Substitutions in a nanobody modelled against an Mrr-like N-terminal domain protein

The starting design is a 113-residue nanobody (VHH) that sits against a helical face of its target, a bacterial restriction system protein Mrr-like N-terminal domain-containing protein. However plausible they appear, all structures and binding effects described here are computed predictions, not measurements.

Target sequence, possibly one domain of the protein: MTRYDLPDILYKAIKDMGGQTNIIDVCKYVWEKYKTDLQHSGDLFYSWQYDIRWAATELRKSGRMKAAEISPRGIWEIV

Starting design: QVQLQESGGGLVQPGGSLRLSCAASGTTSSIDSLGWYRQAPGKERELVASILGGDFIVYAESVEGRFTISRDNVKNTLYLQMNSLKPEDTAMYYCRDIFGDSWGQGTQVTVSS

Computed backbone of the complex, before any changes:
Amino acid sequence: MTRYDLPDILYKAIKDMGGQTNIIDVCKYVWEKYKTDLQHSGDLFYSWQYDIRWAATELRKSGRMKAAEISPRGIWEIV
Amino acid sequence: QVQLQESGGGLVQPGGSLRLSCAASGTTSSIDSLGWYRQAPGKERELVASILGGDFIVYAESVEGRFTISRDNVKNTLYLQMNSLKPEDTAMYYCRDIFGDSWGQGTQVTVSS
Repeated sequence: MTRYDLPDILYKAIKDMGGQTNIIDVCKYVWEKYKTDLQHSGDLFYSWQYDIRWAATELRKSGRMKAAEISPRGIWEIV
Repeated sequence: QVQLQESGGGLVQPGGSLRLSCAASGTTSSIDSLGWYRQAPGKERELVASILGGDFIVYAESVEGRFTISRDNVKNTLYLQMNSLKPEDTAMYYCRDIFGDSWGQGTQVTVSS
């Protein structure tokens, strides 16, 4: 598991939570589903909570996630 | 504008205990993503423990069961209780605002056999 897996995981996390959520609930979802992979990922274990923000930026660039200025403060929404 | 100040490091024997503190200042809003990281000489910095939203806690496998992360929202202070310390725990320990990507100056922990 690498950081490049995170954009698709994030999209699925938001979708599973009804199309909108916050970053803390995303981190909980990712930990619950991928704990073992993260614990054995080396560098990604250090960075994954921060790298979730990068993944959101990637989804926004590809048009899969709403721009930060459109969504309510602290809320992440898929298109 | 978050400023983080670690304290509580020192020299301790194997099997001993230390409690690290991290005082957060420079903002009136709550910080929702705090963590302890460490860097041993010649190694990369690694996550030790994190607490998100006040109740979502993650530990590195190497410290689980020995270390306890907690926070005091009134004092805006993060703690790391370190028990059963081993020489391998020797490192500079850093407090981090994870989502804000701000780091403290670090506090040295040395476990000498």

Numbering is sequential along each chain and follows no antibody scheme. In the binder's CDR2 loop, Leu52, Phe56 and Val58 cover a patch formed by target Ile24, Cys27, Lys28, Trp31, Phe45 and Gln49. Binder Ser50 hydrogen-bonds to target Gln49, and binder Asp55 forms a salt bridge with target Lys28. In CDR3, Ile98, Phe99 and Asp101 reach target Ile23, Cys27, Gln49, Tyr50 and Arg53. Framework residues Tyr37, Leu47 and Ala60 rest against target Phe45 and Tyr46.

All substitutions are in the binder. Each round modifies the best design so far, called the parent sequence, and is compared with it. Substitutions carry forward only where stated.

Round 1. With p.Phe56Arg, predicted binding is greatly reduced. Binder Phe56 lies against target Cys27, Lys28 and Trp31, whereas the arginine variant cannot be placed reliably. The likely cost is the loss of an aromatic surface beside the tryptophan, perhaps compounded by a positive charge near the lysine.

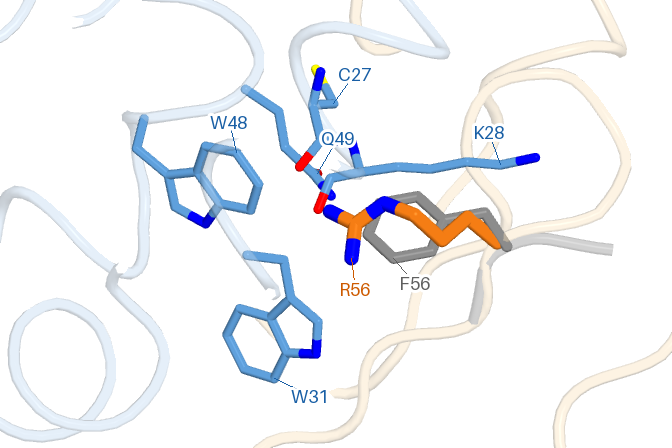
The p.Phe56Arg variant is overlaid on the parent pose, with the old side chain gray, the new one orange, and target Cys27, Lys28, Trp31, Trp48 and Gln49 blue. Here and below, any dashes link polar atoms that lie close in one sampled model; the text goes by what most predictions agree on, which may be fewer bonds.

Round 2. Together, p.Ser50Asp, p.Phe56Arg and p.Tyr59Asp are predicted to destabilize the complex severely. In the parent sequence, Ser50 hydrogen-bonds to target Gln49 and Tyr59 grazes target Phe45. No dependable pose emerges for the variant. Because binder Arg56 is damaging alone, the effect of the aspartates cannot be separated out.

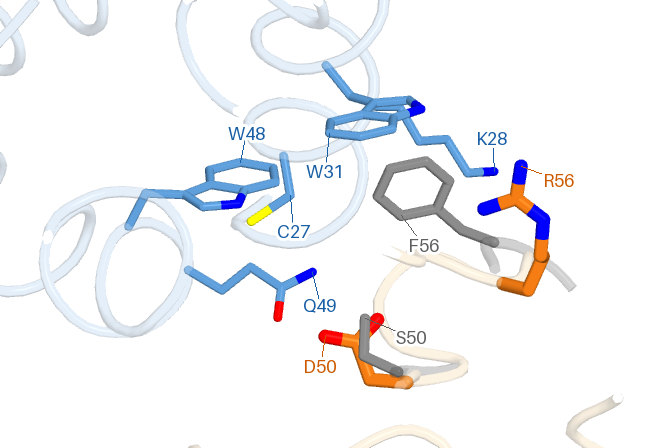
Substitutions p.Phe56Arg and p.Ser50Asp are overlaid on the parent pose near target Cys27, Lys28, Trp31 and Gln49.

Round 3. Substitution p.Val58Ala improves predicted binding and enters the parent sequence. Valine contacts target Trp31 and Phe45, while alanine keeps only Trp31. Elsewhere, binder Phe56 gains target Trp48, and binder Glu61 and the Tyr59 backbone engage target Gln39, although CDR3 loses contacts with target Cys27 and Tyr50. The smaller side chain may let this particular sequence settle differently.

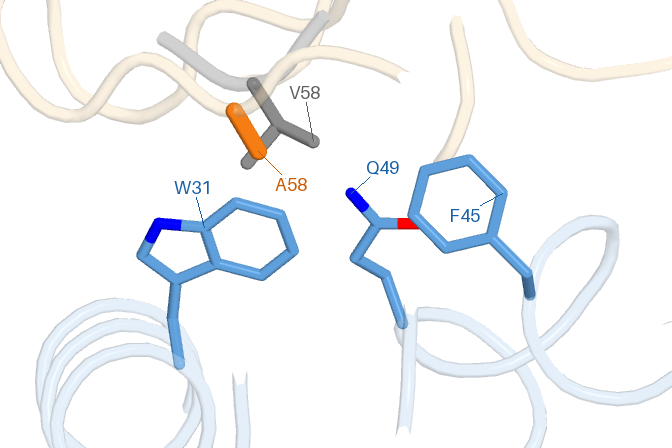
Substitution p.Val58Ala is shown with target Trp31, Phe45 and Gln49.

Round 4. After p.Ile57Asp, predicted binding is sharply reduced. Binder Ile57 only brushes target Trp31, yet the variant has no well-defined placement. Lost contact hardly explains this, and a charge between binder positions 56 and 58 may instead disturb CDR2.

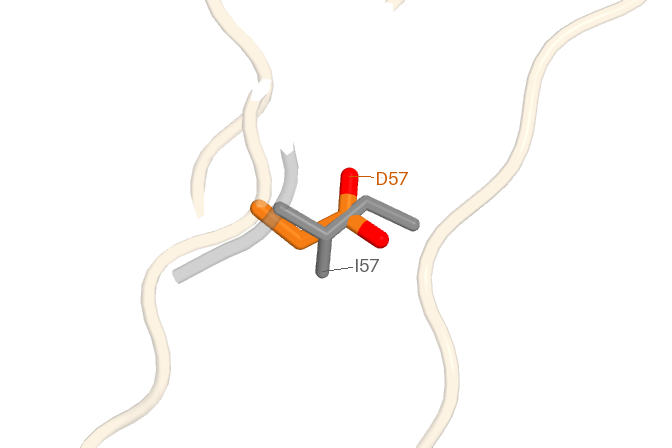
Substitution p.Ile57Asp is shown with no target residue close enough to draw.

Round 5. Substitution p.Phe99Gln is predicted to destabilize the complex strongly. Binder Phe99 sits against target Ile23 and Gln49, and its backbone hydrogen-bonds to target Arg53. Glutamine could in principle keep that bond, but the variant docks unreliably, suggesting that nonpolar side-chain surface matters here.

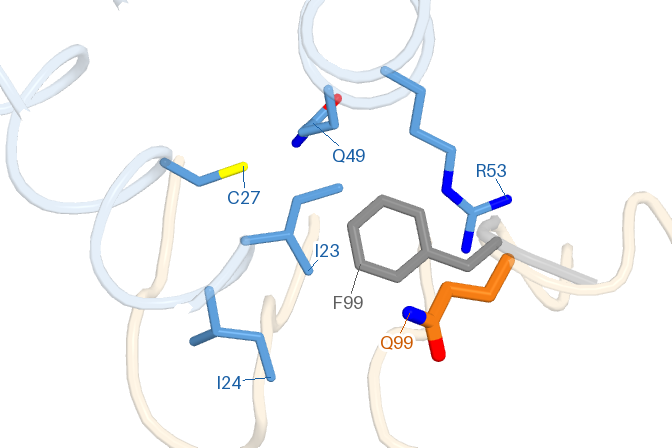
The p.Phe99Gln variant is overlaid on the parent pose near target Ile23, Gln49 and Arg53.

Round 6. Pairing p.Gly54Asp with p.Ile57Ala greatly reduces predicted binding. Binder position 54 makes no persistent target contact with either residue, and position 57 skims target Trp31 both before and after. The contacts do not explain the loss.

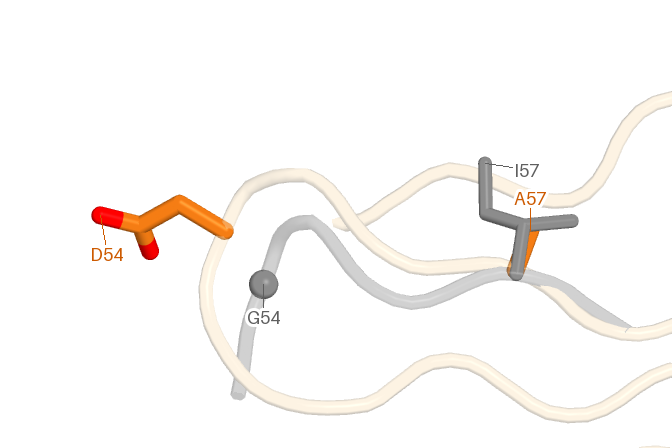
Substitutions p.Ile57Ala and p.Gly54Asp are shown with no target residue in drawing range.

Round 7. Combining p.Ile57Ala with the reversion p.Ala58Val is predicted to stabilize the complex, and both are retained. Binder Val58 now reaches target Trp48 as well as Trp31. Binder Ser33 gains a hydrogen bond to target Gln49, and binder Tyr37 gains one to the backbone of target Tyr46. Binder Phe56 exchanges target Cys27 and Trp48 for Glu32. This sequence differs from the start only by Ala57, which suggests that alanine is beneficial there when valine follows it.

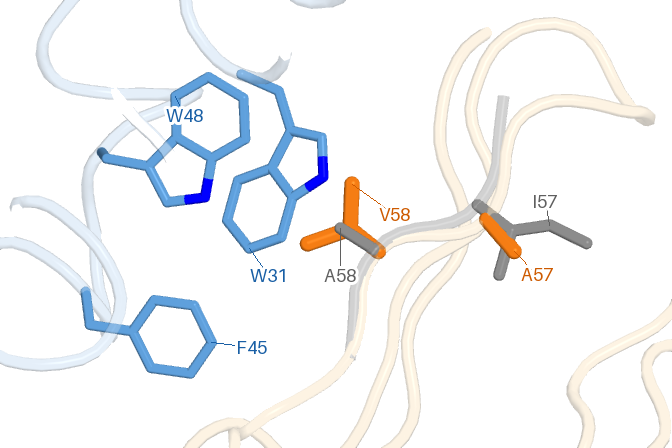
Substitutions p.Ala58Val and p.Ile57Ala are shown with target Trp31, Phe45 and Trp48.

Round 8. With p.Ser33Phe, predicted binding is essentially unchanged, and the parent sequence stands. The ring replaces a hydrogen bond to target Gln49 with packing against target Ile23, Ile24, Cys27 and Gln49. Binder Phe99 gains target Tyr50, but binder Arg45, Leu52 and Phe56 lose target Tyr46, Gln49 and Glu32, respectively. The gains and losses may cancel.

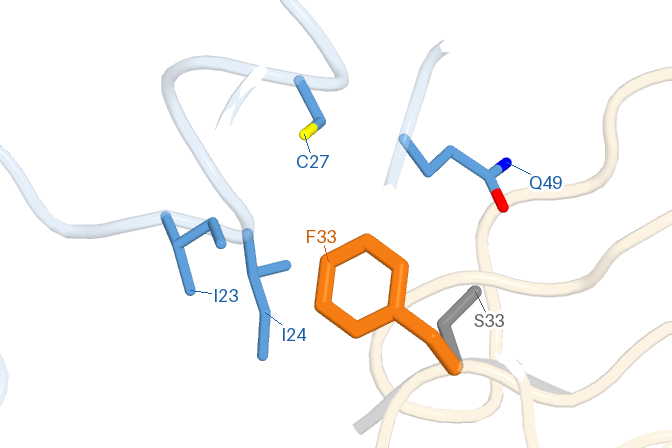
Substitution p.Ser33Phe is shown with target Ile23, Ile24, Cys27 and Gln49.

Round 9. The combination of p.Thr28Gly, p.Ser33Phe and p.Val58Ala leaves predicted binding about the same. Binder position 28 stays out of the interface, Phe33 meets target Ile23 and Ile24, and Ala58 keeps target Trp31 but loses Trp48. Among other shifts, the salt bridge from binder Asp55 to target Lys28 disappears. New nonpolar contact again appears to be offset elsewhere.

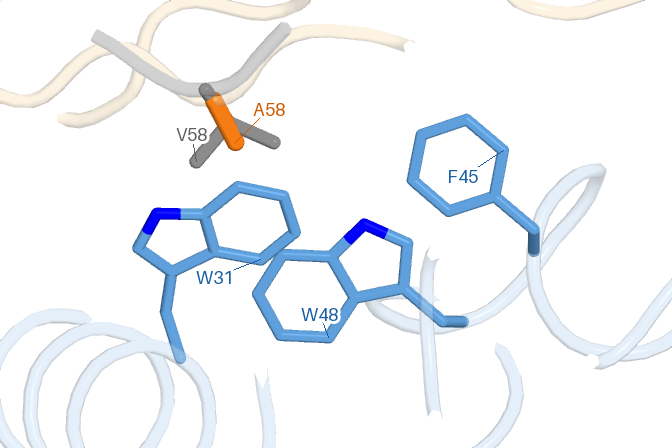
Substitution p.Val58Ala is shown with target Trp31, Phe45 and Trp48.

Round 10. Substitution p.Phe56Gly severely reduces predicted binding. It removes the ring that lies across target Lys28, Trp31 and Glu32, and the pose becomes uncertain. Since uncharged glycine is damaging, as arginine is, the ring itself probably matters.

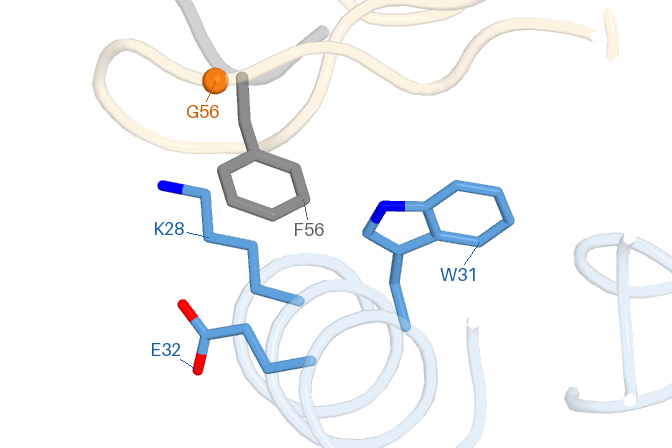
The p.Phe56Gly variant is overlaid on the parent pose near target Lys28, Trp31 and Glu32.

Round 11. With p.Thr28Gly, p.Leu52Ile and p.Gly54Asp, predicted binding is improved, and all three join the parent sequence. Binder Leu52 contacts target Cys27 and Gln49, and isoleucine adds Ile24 and Trp48. Binder Asp55 loses its salt bridge, and Val58 parts from target Trp48. Binder positions 28 and 54 make no lasting contact, so a closer fit of the β-branched isoleucine is the likeliest cause, though it is not tested alone. Asp54, also present in round 6, is evidently tolerated in this background.

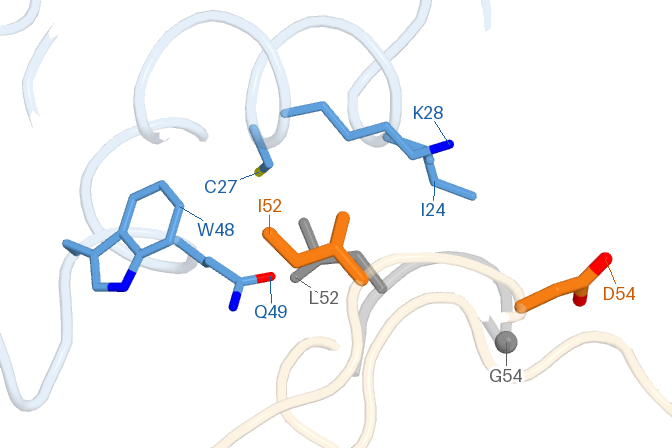
Substitutions p.Leu52Ile and p.Gly54Asp are shown with target Ile24, Cys27, Lys28, Trp48 and Gln49.

Round 12. The pair p.Ile52His and p.Phe99Ile is predicted to destabilize the complex greatly. No reliable pose remains. Histidine brings a polar ring to the site beside target Ile24, Cys27 and Trp48, while isoleucine may fit target Ile23 and Arg53 less well than phenylalanine does. Either substitution could be responsible.

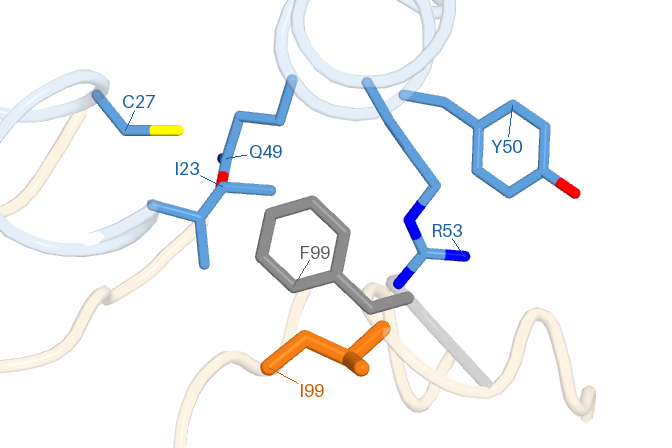
Substitution p.Phe99Ile is overlaid on the parent pose near target Ile23, Gln49, Tyr50 and Arg53.

Round 13. Introducing p.Asp32Tyr, p.Tyr59Leu and p.Arg96Met sharply reduces predicted binding. In the parent sequence, Asp32 rests on target Ile24, the Tyr59 backbone bonds to target Gln39, and Arg96 just reaches target Tyr46. The variant's placement is uncertain. These modest contacts identify no single cause, and altered loop shapes are possible.

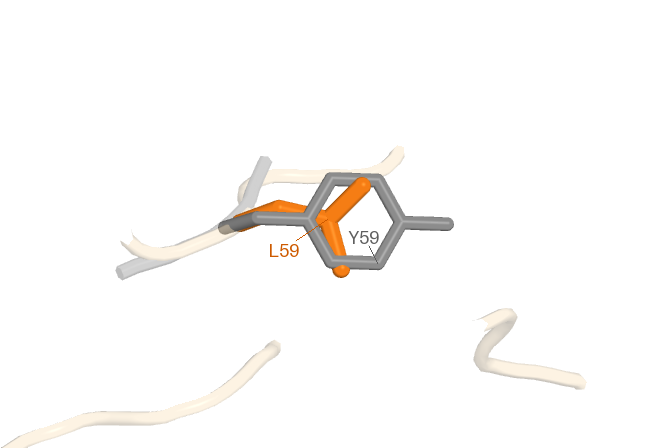
Substitution p.Tyr59Leu is shown with no target residue near enough to draw.

Round 14. With p.Ser33Gln, p.Arg96His and p.Ile98Gly, predicted binding is greatly reduced. Binder Ser33 and Ile98 both engage target Gln49 beforehand, and no convincing arrangement is found afterwards. Glycine removes a packing side chain and may loosen CDR3, although the other substitutions could contribute.

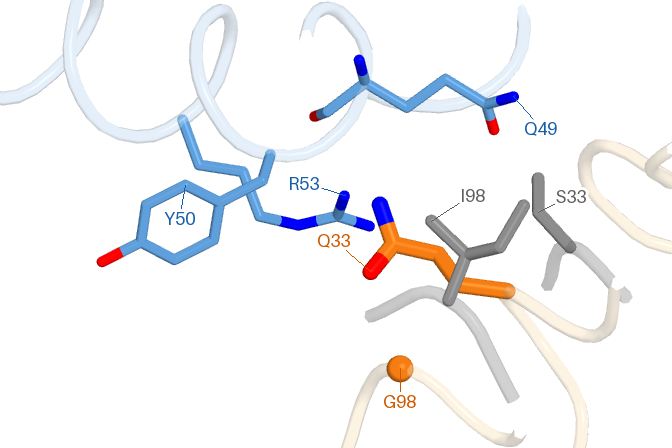
Substitutions p.Ser33Gln and p.Ile98Gly are shown with target Gln49, Tyr50 and Arg53.

Round 15. Together, p.Ser33Met and p.Ile98Pro are predicted to destabilize the complex strongly. Binder Met33 trades serine's hydrogen bond for packing against target Gln49, while Pro98 loses contact with that residue. Neighbouring binder Phe99 loses both target Ile23 and its backbone bond to target Arg53. Proline's constrained backbone plausibly pulls CDR3 out of position.

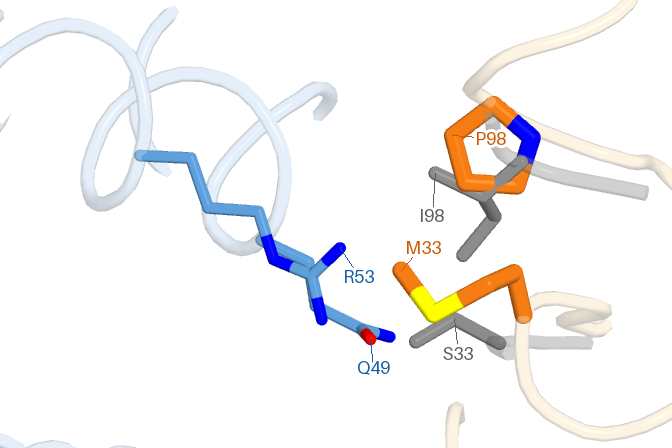
Substitutions p.Ile98Pro and p.Ser33Met are shown near target Gln49 and Arg53, with the parent binder overlaid on the new pose.

Round 16. Substitutions p.Asp32Asn and p.Gly53Ala severely reduce predicted binding. Binder Asp32 lies against target Ile24, which binder Gly53 touches only lightly, and the variant lacks a trustworthy pose. Although both changes are small, the charge at position 32 or the backbone freedom at 53 may help shape the loops.

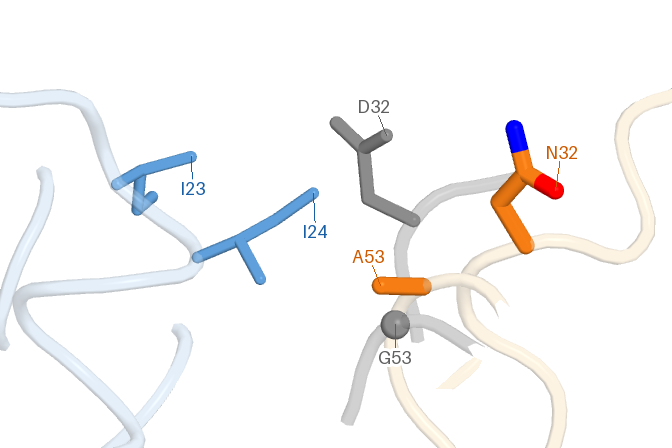
Substitutions p.Asp32Asn and p.Gly53Ala are shown with target Ile23 and Ile24.

Round 17. When p.Ser33Gly, p.Gly53Arg and p.Ile98Val are combined, predicted binding is greatly reduced. The new arginine meets target Ile24, and the valine keeps target Gln49 while adding a backbone-to-backbone hydrogen bond with target Tyr50. However, binder position 33 loses its bond to target Gln49, and binder Ile52 withdraws from target Trp48 and Gln49. These central losses appear to outweigh the gains.

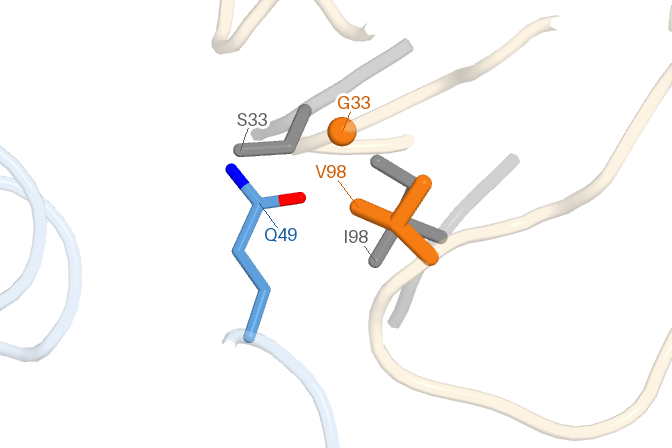
Substitutions p.Ile98Val and p.Ser33Gly are shown with target Gln49.

Round 18. The set p.Asp32Gly, p.Arg96Asn and p.Phe99Asp is predicted to destabilize the complex severely. Binder Asp99 merely grazes target Tyr50, giving up phenylalanine's contacts with target Ile23, Gln49 and Arg53. Binder positions 32 and 96 disengage, and binder Tyr37 and Trp103 lose interactions with target Tyr46. This fits a nonpolar preference at position 99 without isolating it.

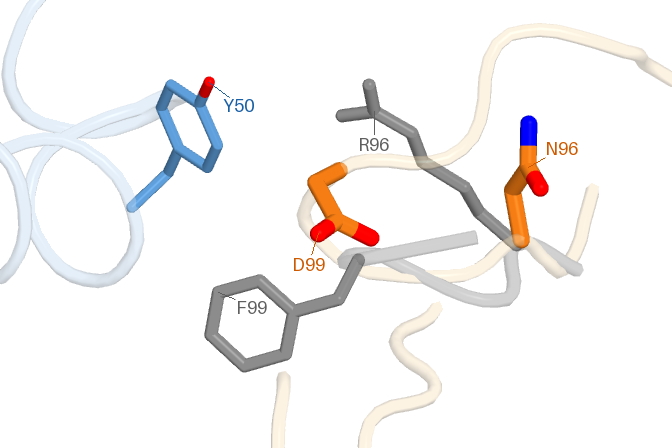
Substitutions p.Phe99Asp and p.Arg96Asn are shown near target Tyr50, with the parent binder overlaid on the new pose.

Round 19. With p.Ser33Met and p.Phe99Leu, predicted binding is improved, and both are kept. Binder Met33 replaces serine's hydrogen bond with packing across target Ile23, Ile24, Cys27 and Gln49. Binder Leu99 gives up target Gln49 but keeps Ile23 and Arg53, including the backbone bond. Binder Val58 regains target Phe45, while Ile52 loses target Trp48 and Tyr37 loses its hydrogen bond. Flexible methionine and the smaller leucine may share this nonpolar patch well, but neither can be credited alone.

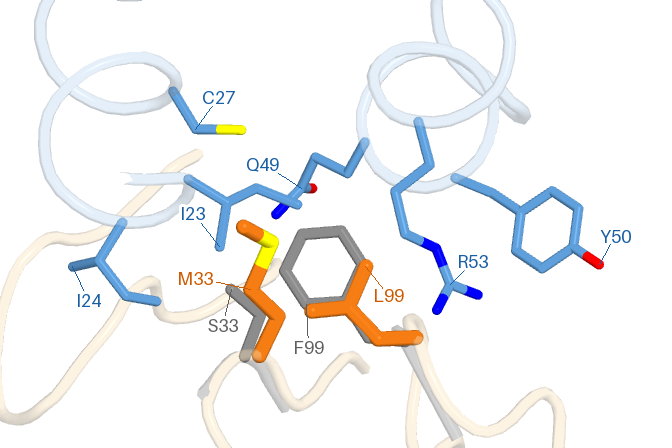
Substitutions p.Phe99Leu and p.Ser33Met are shown with target Ile23, Ile24, Cys27, Gln49 and Arg53.

The best design overall comes from round 19: QVQLQESGGGLVQPGGSLRLSCAASGTGSSIDMLGWYRQAPGKERELVASIIGDDFAVYAESVEGRFTISRDNVKNTLYLQMNSLKPEDTAMYYCRDILGDSWGQGTQVTVSS

It carries p.Thr28Gly, p.Ser33Met, p.Leu52Ile, p.Gly54Asp, p.Ile57Ala and p.Phe99Leu. Its predicted binding is greatly improved over the start, and its interface is modelled with confidence.

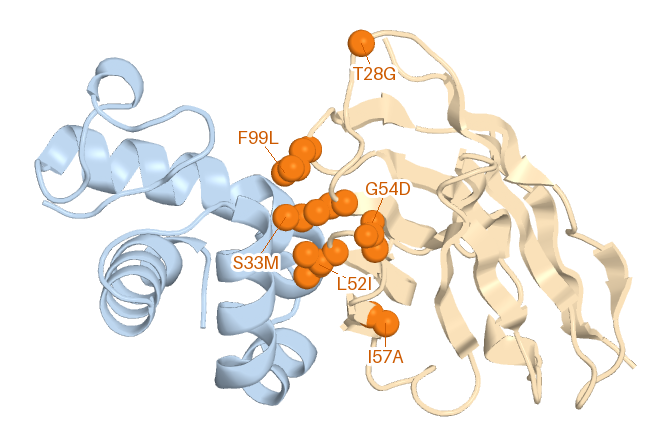
The whole final complex is shown with the target pale blue, the binder pale orange, and side chains that differ from the start as orange spheres.

The predictions favor a binder that covers target Ile23, Ile24, Cys27 and Trp31 with nonpolar side chains. The clearest preferences are phenylalanine at binder position 56, against target Trp31, and leucine or phenylalanine at 99, against target Ile23 with a backbone bond to target Arg53. Binder Met33, Ile52 and Ile98 complete this surface, although their support comes from combined substitutions. Position 58 accepts valine or alanine depending on background, and Ala57 is favored alongside Val58.

Around this core, the favored model keeps binder Ser50 bonded to target Gln49 and the framework against target Phe45 and Tyr46. The binder's Tyr59 backbone, Glu61 and Glu64 form a polar rim with target Lys35, Gln39 and His40. Binder Glu44 remains near the like-charged target Asp43, a pairing left untested.

The predictions disfavor arginine or glycine at binder position 56, aspartate at 57 and polar residues at 99. With less certainty about the individual causes, they also disfavor histidine at 52, glycine or proline at 98, and replacement of binder Asp32, Gly53 or Arg96.